Antibody variants against a CZB domain-containing protein

The target is the CZB domain-containing protein of Pseudophaeobacter arcticus: MDLHFIDPRRVDKWSAPIAINFLVKLFETATPEVGPEWSVRIFASQMKLSTLPGVMIMSDTVFREEISEAIRAHGAWKYRLRTAAMKNETNLPVQDICRDDKCRFGKWLADISPNERNRERVNKIKTLHGDFHKNAGQVAQTIADGNSAEALAALDGSTFNKKSKELTAALMEWKVSG

The starting antibody Fv, numbered sequentially along each chain, is: VH: QVQLQESGPGLVKPSETLSLTCTVSGFSVNDSSKHWVRQAPGKGLEWLGVILSEGITDYNTPFTSRLTISVDTSKNQFSLKLSSVTAADTAVYYCARKEDGGDFHWGQGTLVTVSS VL: EIVLTQSPDFQSVTPKEKVTITCRASQSVKTQLHWYQQKPDQSPKLLIKHASTLLSGIPSRFSGSGSGTDFTLTINSLEAEDAATYYCQQKKVFPLTFGQGTKLEIK

This is the structural model for those sequences.
């Protein structure tokens, strides 16, 4: 099991899936002789995850699953925006769409502390992800303004496709290299 | 530079299918919306329809039952088929692409005559 | 469907004079209104996008104005080369629609 991209000193900043996975792995390694008393001390203290002794880990499986979900979710944005444009939907949450900190991947990415090996990649992903949400937000605003033909053209335009492809390619590369 | 070139038969018999191909160079056919526009001799411009990514189409109302627009990404082409043509379908047919910012890039146009 | 109605259909004009062509939309297109010039046997050429933005390479004697439903193309000092048919087009919603055209001739 490989630890990826998580600062164990920042456990109080982890997303719930990361924290739960670490607790599961920690409890799997506990011996029966440490049993109920150890478990009660962990839960009774209302411990922030940053106060747990030991190793904070995210498995390769959890990491790869999170990246795969990010690829799927961000790939689906073109379909969601096209559907909204075809329906002339004017009640879109443009302010949420344009923000990279409102989606599941954005929150997960904020929990990642770069290390020496992955600092450039994590920063690149953050930049590409932010640019993607900016672009998606601009399309969403165009739809909300009632300019559906312009929005549909933008979704098929070289700018939107390039940003989407750049983000997907960077995520695929990160998934493979770890 | 971006170029679009229409090709296909210049003469089509009534009741048959008009078939045209637009060959694109200078960009991927998948990186823009792809449009067909026609102009009957001495008449104005008439938008026929568009094909978007993943094969999504939107056709002008008079053509919804007769028009098919399709894409061949391996040849960087998109095509028009108009079934059951009559003399009223005689026109210059233009292909066009639309980028962000609202600009059409037009082909040179090809005249199609519907005659027995 | 948004219908665009141009006026006039035809105009014969003396060189150096000012020409005004209007386009009225059946419902608001905000600023998603574009002007084309078409000379015989040529494809349409975009002059003005988004009601008032003059494209690079188009002479400054051309200008556009308007928003909503009423739009104007102006040629300040007509040149012989401006003899053509002019079309407005809306790109706000599908189906995309064109005005019927305004043919300008030089006296």
């Amino acid at each position: 099991m490989d630890l990826h991209f998580i600062d164990p000193r920042r456990v109080d900043k982890w997303s719930a899936p990361i924290a739960i996975n670490f607790l599961v792995k920690l409890f799997e390694t506990a011996t029966p002789e440490v049993g109920p008393e150890w478990s009660v001390r962990i839960f009774a203290s209302q411990m922030k995850l940053s106060t747990l002794p030991g190793v904070m880990i995210m498995s390769d499986t959890v990491f790869r699953e999170e990246i795969s979900e990010a690829i799927r979710a961000h790939g689906a944005w073109k379909y969601r925006l096209r559907t909204a444009a075809m329906k002339n939907e004017t009640n879109l949450p443009v302010q949420d769409i344009c923000r990279d900190d409102k989606c599941r991947f954005g929150k997960w990415l904020a929990d990642i502390s770069p290390n020496e090996r992955n600092r450039e990649r994590v920063n690149k992903i953050k930049t590409l992800h932010g640019d993607f949400h900016k672009n998606a937000g601009q399309v969403a605003q165009t739809i909300a303004d009632g300019n559906s033909a312009e929005a549909l053209a933008a979704l098929d335009g070289s700018t939107f496709n390039k940003k989407s492809k750049e983000l997907t390619a960077a995520l695929m590369e990160w998934k493979v290299s770890g | 530079q971006v170029q679009l070139q229409e090709s296909g038969p210049g003469l089509v018999k009534p009741s048959e299918t008009l078939s045209l191909t637009c060959t694109v160079s200078g960009f991927s056919v998948n990186d823009s919306s792809k449009h067909w526009v026609r102009q009957a001799p001495g008449k104005g411009l008439e938008w026929l329809g568009v094909i978007l990514s993943e094969g999504i189409t939107d056709y002008n109302t008079p053509f919804t039952s007769r028009l098919t627009i399709s894409v061949d990404t391996s040849k960087n082409q998109f095509s028009l088929k108009l079934s059951s043509v009559t003399a009223a379908d005689t026109a210059v047919y233009y292909c066009a692409r639309k980028e962000d910012g609202g600009d059409f890039h037009w082909g040179q146009g090809t005249l199609v005559t519907v005659s027995s | 469907e948004i219908v665009l109605t141009q006026s006039p259909d035809f105009q014969s004009v003396t060189p150096k004079e000012k020409v005004t062509i209007t386009c009225r939309a059946s419902q608001s297109v905000k600023t998603q209104l574009h002007w084309y010039q078409q000379k015989p046997d040529q494809s349409p050429k975009l002059l003005i996008k988004h009601a008032s933005t003059l494209l690079s390479g188009i002479p400054s004697r051309f200008s556009g104005s308007g928003s909503g439903t009423d739009f104007t193309l102006t040629i300040n000092s007509l040149e012989a080369e401006d003899a053509a048919t002019y079309y407005c087009q809306q790109k706000k919603v599908f189906p995309l629609t064109f005005g019927q055209g305004t043919k300008l001739e030089i006296k």

Every structure here is modelled, and every binding outcome is a prediction rather than a measurement.

1. What does heavy-chain Lys98Met do to the starting design? Predicted affinity rises sharply, and this variant becomes the reference. The start cannot be placed reliably on the target, whereas Met98, in CDR-H3, rests against target Ala153. This small helical side chain probably suits a nonpolar neighbour better than a charged one.

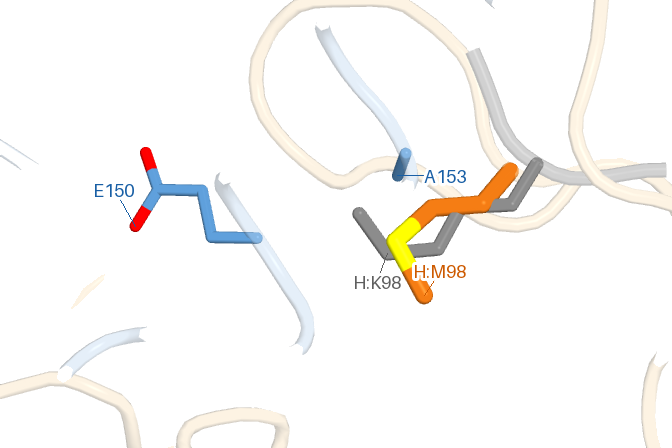
Heavy-chain Lys98Met is shown with the old side chain gray, the new one orange, and target Glu150 and Ala153 blue. Throughout, dashed lines are the polar contacts of just the one model drawn; a bond that most other predictions lack is treated as absent in the text.

2. How does heavy-chain Leu52Met + Ser53Lys fare in CDR-H2? It underperforms badly in silico. Met52 keeps leucine's contact with target Leu152 and adds Asp156. Lys53, however, loses serine's side-chain hydrogen bonds to target Arg82 and Asp156 and sits near target Lys78 and Lys165. Lost bonds and charge repulsion are plausible causes, though the two mutations are not separated.

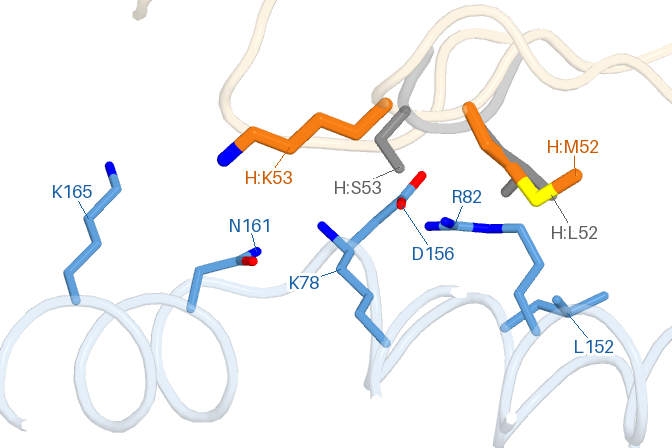
Heavy-chain Leu52Met + Ser53Lys appears with target Lys78, Arg82, Leu152, Asp156 and Lys165.

3. What about heavy-chain Leu52Lys alone? This is expected to be a far weaker binder than the reference. Leucine lies against target Leu152, while the lysine variant finds no dependable binding position. A charge seems poorly tolerated at this hydrophobic contact.

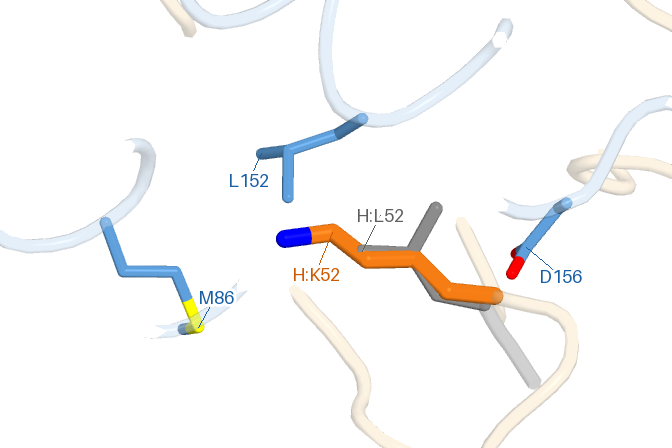
Heavy-chain Leu52Lys is laid onto the reference's pose beside target Met86, Leu152 and Asp156.

4. In CDR-L3, what follows from light-chain Lys92Gln? Predicted affinity falls. Glutamine keeps the hydrogen bond to target Asn147 and the main-chain bonds with Ser148 and Ala149, but loses lysine's bonds to the backbone of target Asp145 and Gly146. Heavy-chain Ile56 also parts from target Met86. Either loss may contribute.

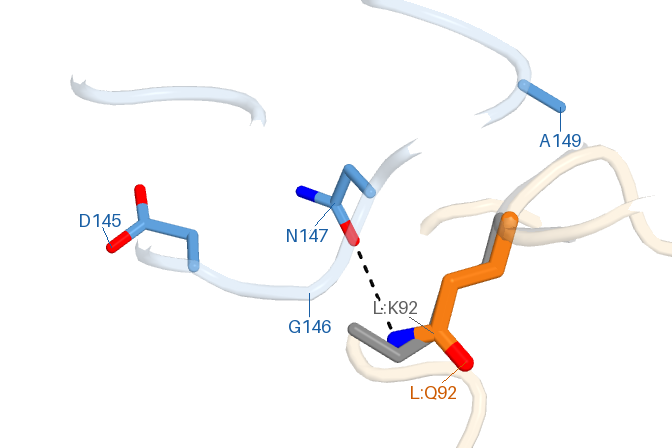
Light-chain Lys92Gln is drawn with target Asp145, Gly146, Asn147 and Ala149.

5. Where does heavy-chain Ser32Arg + Ile56Gln lead? Predicted affinity falls steeply. In CDR-H1, Arg32 loses serine's main-chain bond with target Asp156 and only grazes Asp156 and Ser158. In CDR-H2, Gln56 still lies against target Arg82 and Met86 and adds a hydrogen bond to Arg82. Other contacts form, but heavy-chain Asn30 and Asp31 both release target Asn161. CDR-H1 may be displaced, although neither mutation can be blamed alone.

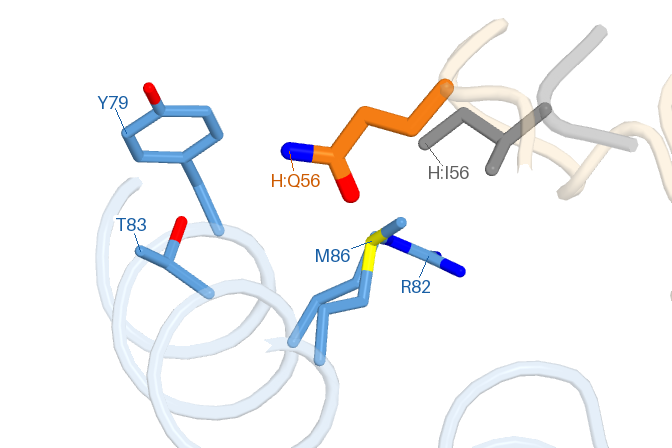
Heavy-chain Ile56Gln is shown among target Tyr79, Arg82, Thr83 and Met86.

6. How does light-chain Lys92His compare with the reference? It underperforms by a wide margin in silico. Like glutamine, histidine keeps the bonds to target Asn147, Ser148 and Ala149 and loses those to Asp145 and Gly146. The contacts do not explain why its penalty is larger.

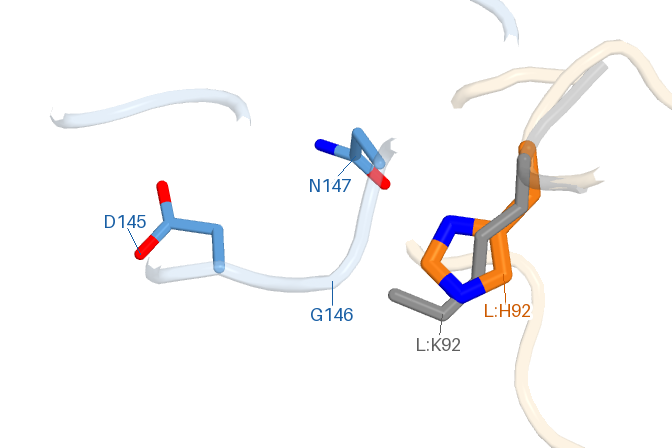
Light-chain Lys92His appears beside target Asp145, Gly146 and Asn147.

7. And one position earlier, what does light-chain Lys91Met do? It is expected to be a stronger binder and becomes the reference. Lysine only brushes target Ala149 and Glu150, whereas methionine settles against Ala149. An alanine on this target helix again appears to favor a nonpolar partner.

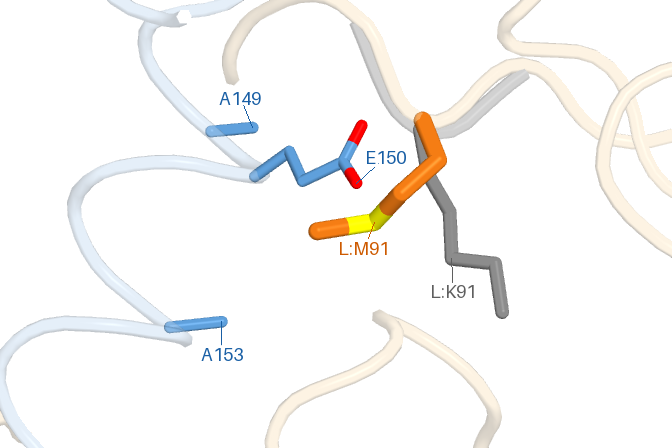
Light-chain Lys91Met is drawn with target Ala149, Glu150 and Ala153.

8. What comes of heavy-chain Ser32Tyr? Predicted affinity is about level, so the reference stands. Tyrosine preserves the main-chain bond with target Asp156 and adds packing against Gly157 and Ser158. Heavy-chain Ser53 and Glu54 gain contacts too, but heavy-chain Asp31 loses target Asn161 and heavy-chain Leu52 loses target Leu152. The gains and losses may cancel.

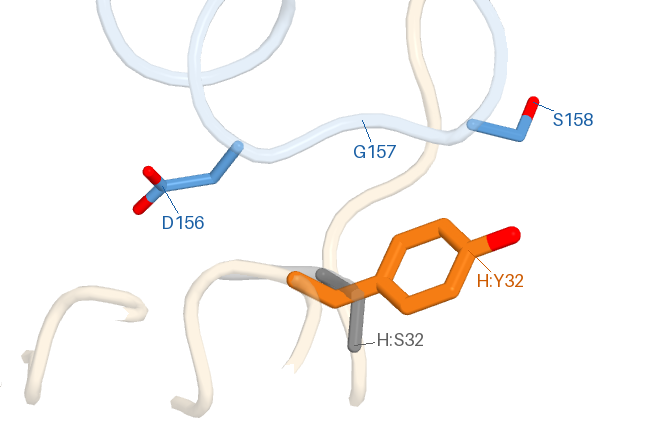
Heavy-chain Ser32Tyr is shown by target Asp156, Gly157 and Ser158.

9. What happens with light-chain Lys92Ser? It performs about as well as the reference in silico and is not kept. Serine loses the bond to target Asp145 but holds those to Asn147, Ser148 and Ala149. Light-chain Gln32 gains a bond to target Asn147, and both it and light-chain His50 now touch target Glu150. Lysine's reach therefore seems dispensable here, perhaps because a small replacement lets neighbours compensate.

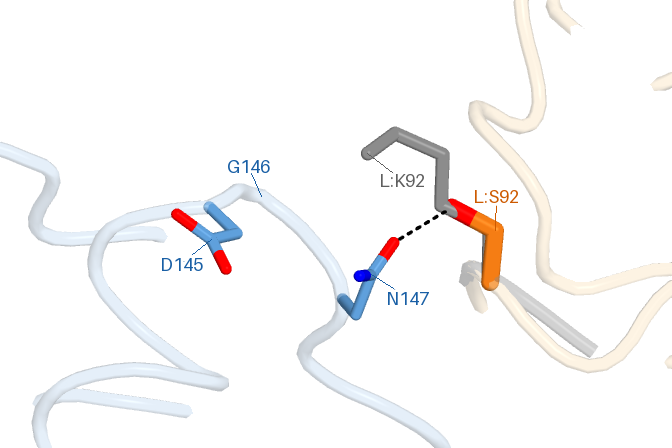
Light-chain Lys92Ser appears with target Asp145, Gly146 and Asn147.

10. What is the effect of light-chain Phe94Tyr, also in CDR-L3? Predicted affinity hardly moves, and phenylalanine stays. Both rings cover target Ala149 and Leu152, and the added hydroxyl finds no evident partner.

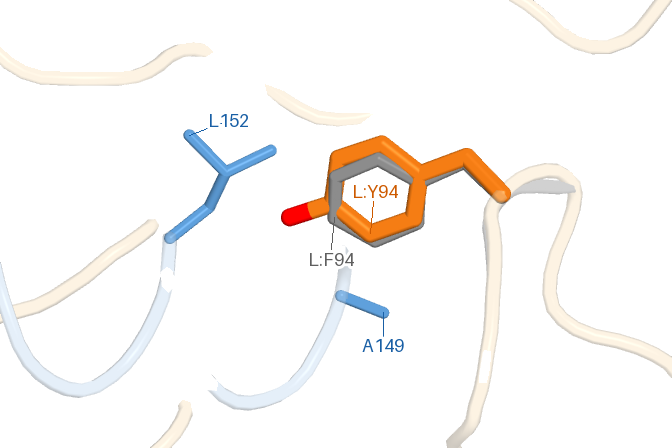
Light-chain Phe94Tyr is drawn beside target Ala149 and Leu152.

11. How does heavy-chain Ser32Tyr + Met98Tyr fare? It outperforms the reference in silico, and both mutations are carried forward. Tyr32 again lies along target Gly157 and Ser158. Tyr98 keeps methionine's contact with target Ala153, and also packs against and hydrogen-bonds to Glu150. Heavy-chain Asp31 and Leu52 lose contact with target Asn161 and Asp156, respectively. Since Ser32Tyr alone is neutral, the gain probably comes from Tyr98, by itself or in partnership.

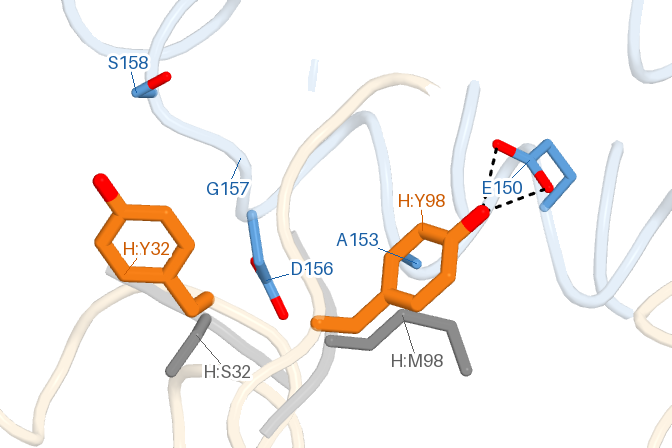
Heavy-chain Ser32Tyr + Met98Tyr is shown with target Glu150, Ala153 and Asp156 through Ser158.

12. What does heavy-chain Tyr98Lys + Asp100Leu do in CDR-H3? The variant is expected to be a much weaker binder, with no reliable placement on the target. It removes the tyrosine that meets target Glu150 and Ala153, along with the aspartate that touches target Gly157 and hydrogen-bonds to Thr159. Lys98 is suspect because the starting design shares it, but Leu100 may also contribute.

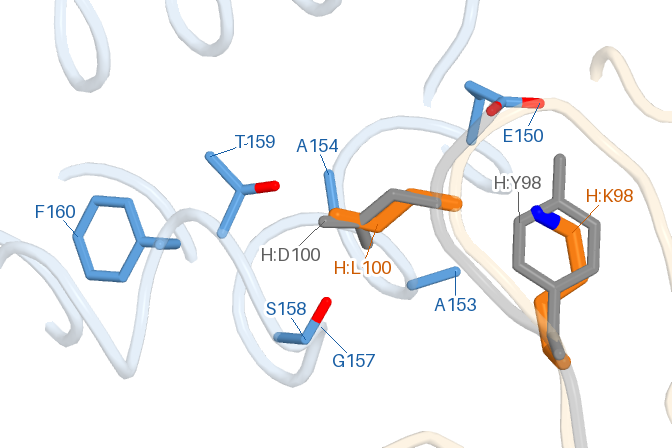
Heavy-chain Tyr98Lys + Asp100Leu is laid onto the reference's pose near target Glu150, Ala153, Gly157 and Thr159.

13. What about heavy-chain Tyr32Trp + Gly101Ile? Predicted affinity falls. Tryptophan makes the same contacts as tyrosine. In CDR-H3, Gly101 skims target Glu150, while isoleucine has no lasting contact. Light-chain His50 gains a bond to that glutamate, but heavy-chain Tyr98 stops packing against it. Added bulk may disturb the fit, though either mutation could be responsible.

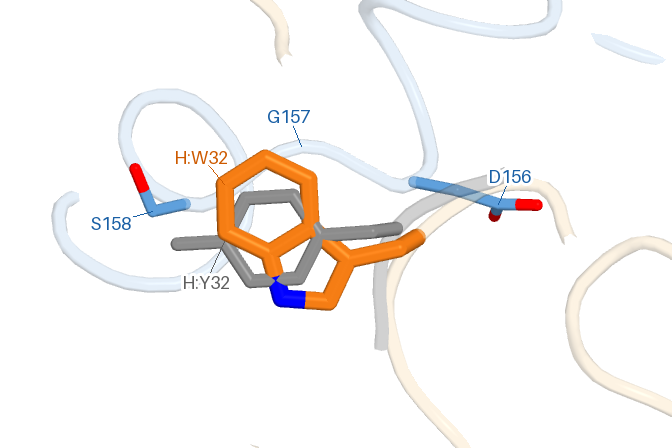
Heavy-chain Tyr32Trp appears beside target Asp156, Gly157 and Ser158.

14. How does heavy-chain Tyr32Asn + Tyr98Phe compare? It underperforms in silico. Asn32 retains the main-chain bond with target Asp156 but leaves Gly157 and Ser158. Phe98 keeps target Ala153 but loses Glu150, which light-chain His50 picks up. This fits a useful role for the Tyr98 hydroxyl without isolating it.

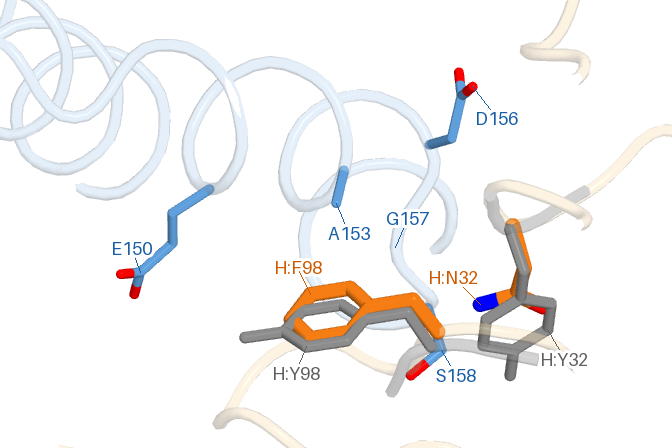
Heavy-chain Tyr32Asn + Tyr98Phe is drawn with target Glu150, Ala153 and Asp156 through Ser158.

The best design is variant 11, predicted to bind far more strongly than the start, with a confidently modelled interface. It carries heavy-chain Ser32Tyr + Lys98Tyr and light-chain Lys91Met: VH: QVQLQESGPGLVKPSETLSLTCTVSGFSVNDYSKHWVRQAPGKGLEWLGVILSEGITDYNTPFTSRLTISVDTSKNQFSLKLSSVTAADTAVYYCARYEDGGDFHWGQGTLVTVSS VL: EIVLTQSPDFQSVTPKEKVTITCRASQSVKTQLHWYQQKPDQSPKLLIKHASTLLSGIPSRFSGSGSGTDFTLTINSLEAEDAATYYCQQMKVFPLTFGQGTKLEIK

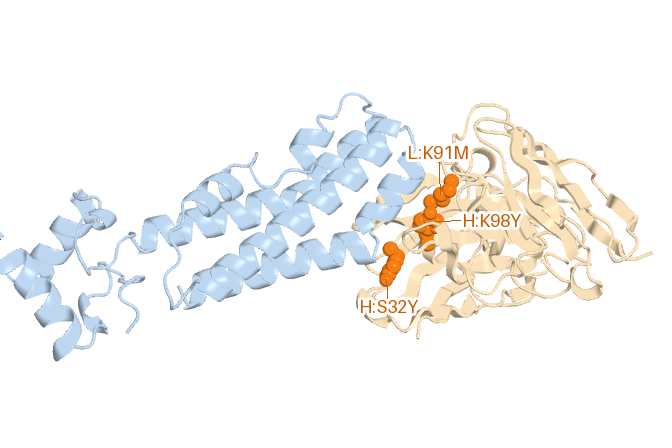
The final complex shows the target in pale blue, the antibody in pale orange, and side chains that differ from the start as orange spheres.

What, then, does this target want? Along its helix from Ala149 to Ala153, the predictions favor nonpolar or aromatic partners: light-chain Met91, a ring at light-chain 94, heavy-chain Leu52 and heavy-chain Tyr98, which also hydrogen-bonds to target Glu150.

Around that patch, the favored design is largely polar. Heavy-chain Ser53 bonds to target Lys78, Arg82 and Asp156, heavy-chain Glu54 forms a salt bridge with target Arg82, and heavy-chain Asp100 bonds to target Thr159. Main-chain bonds anchor heavy-chain 32, where serine or tyrosine serves, and light-chain 92, where lysine or serine does.

The predictions disfavor lysine at heavy-chain 52 and 98 and light-chain 91, and glutamine or histidine at light-chain 92. Less certainly, because these mutations come only in pairs, they discourage positive charge at heavy-chain 32 and 53 and bulky hydrophobic residues at heavy-chain 100 and 101.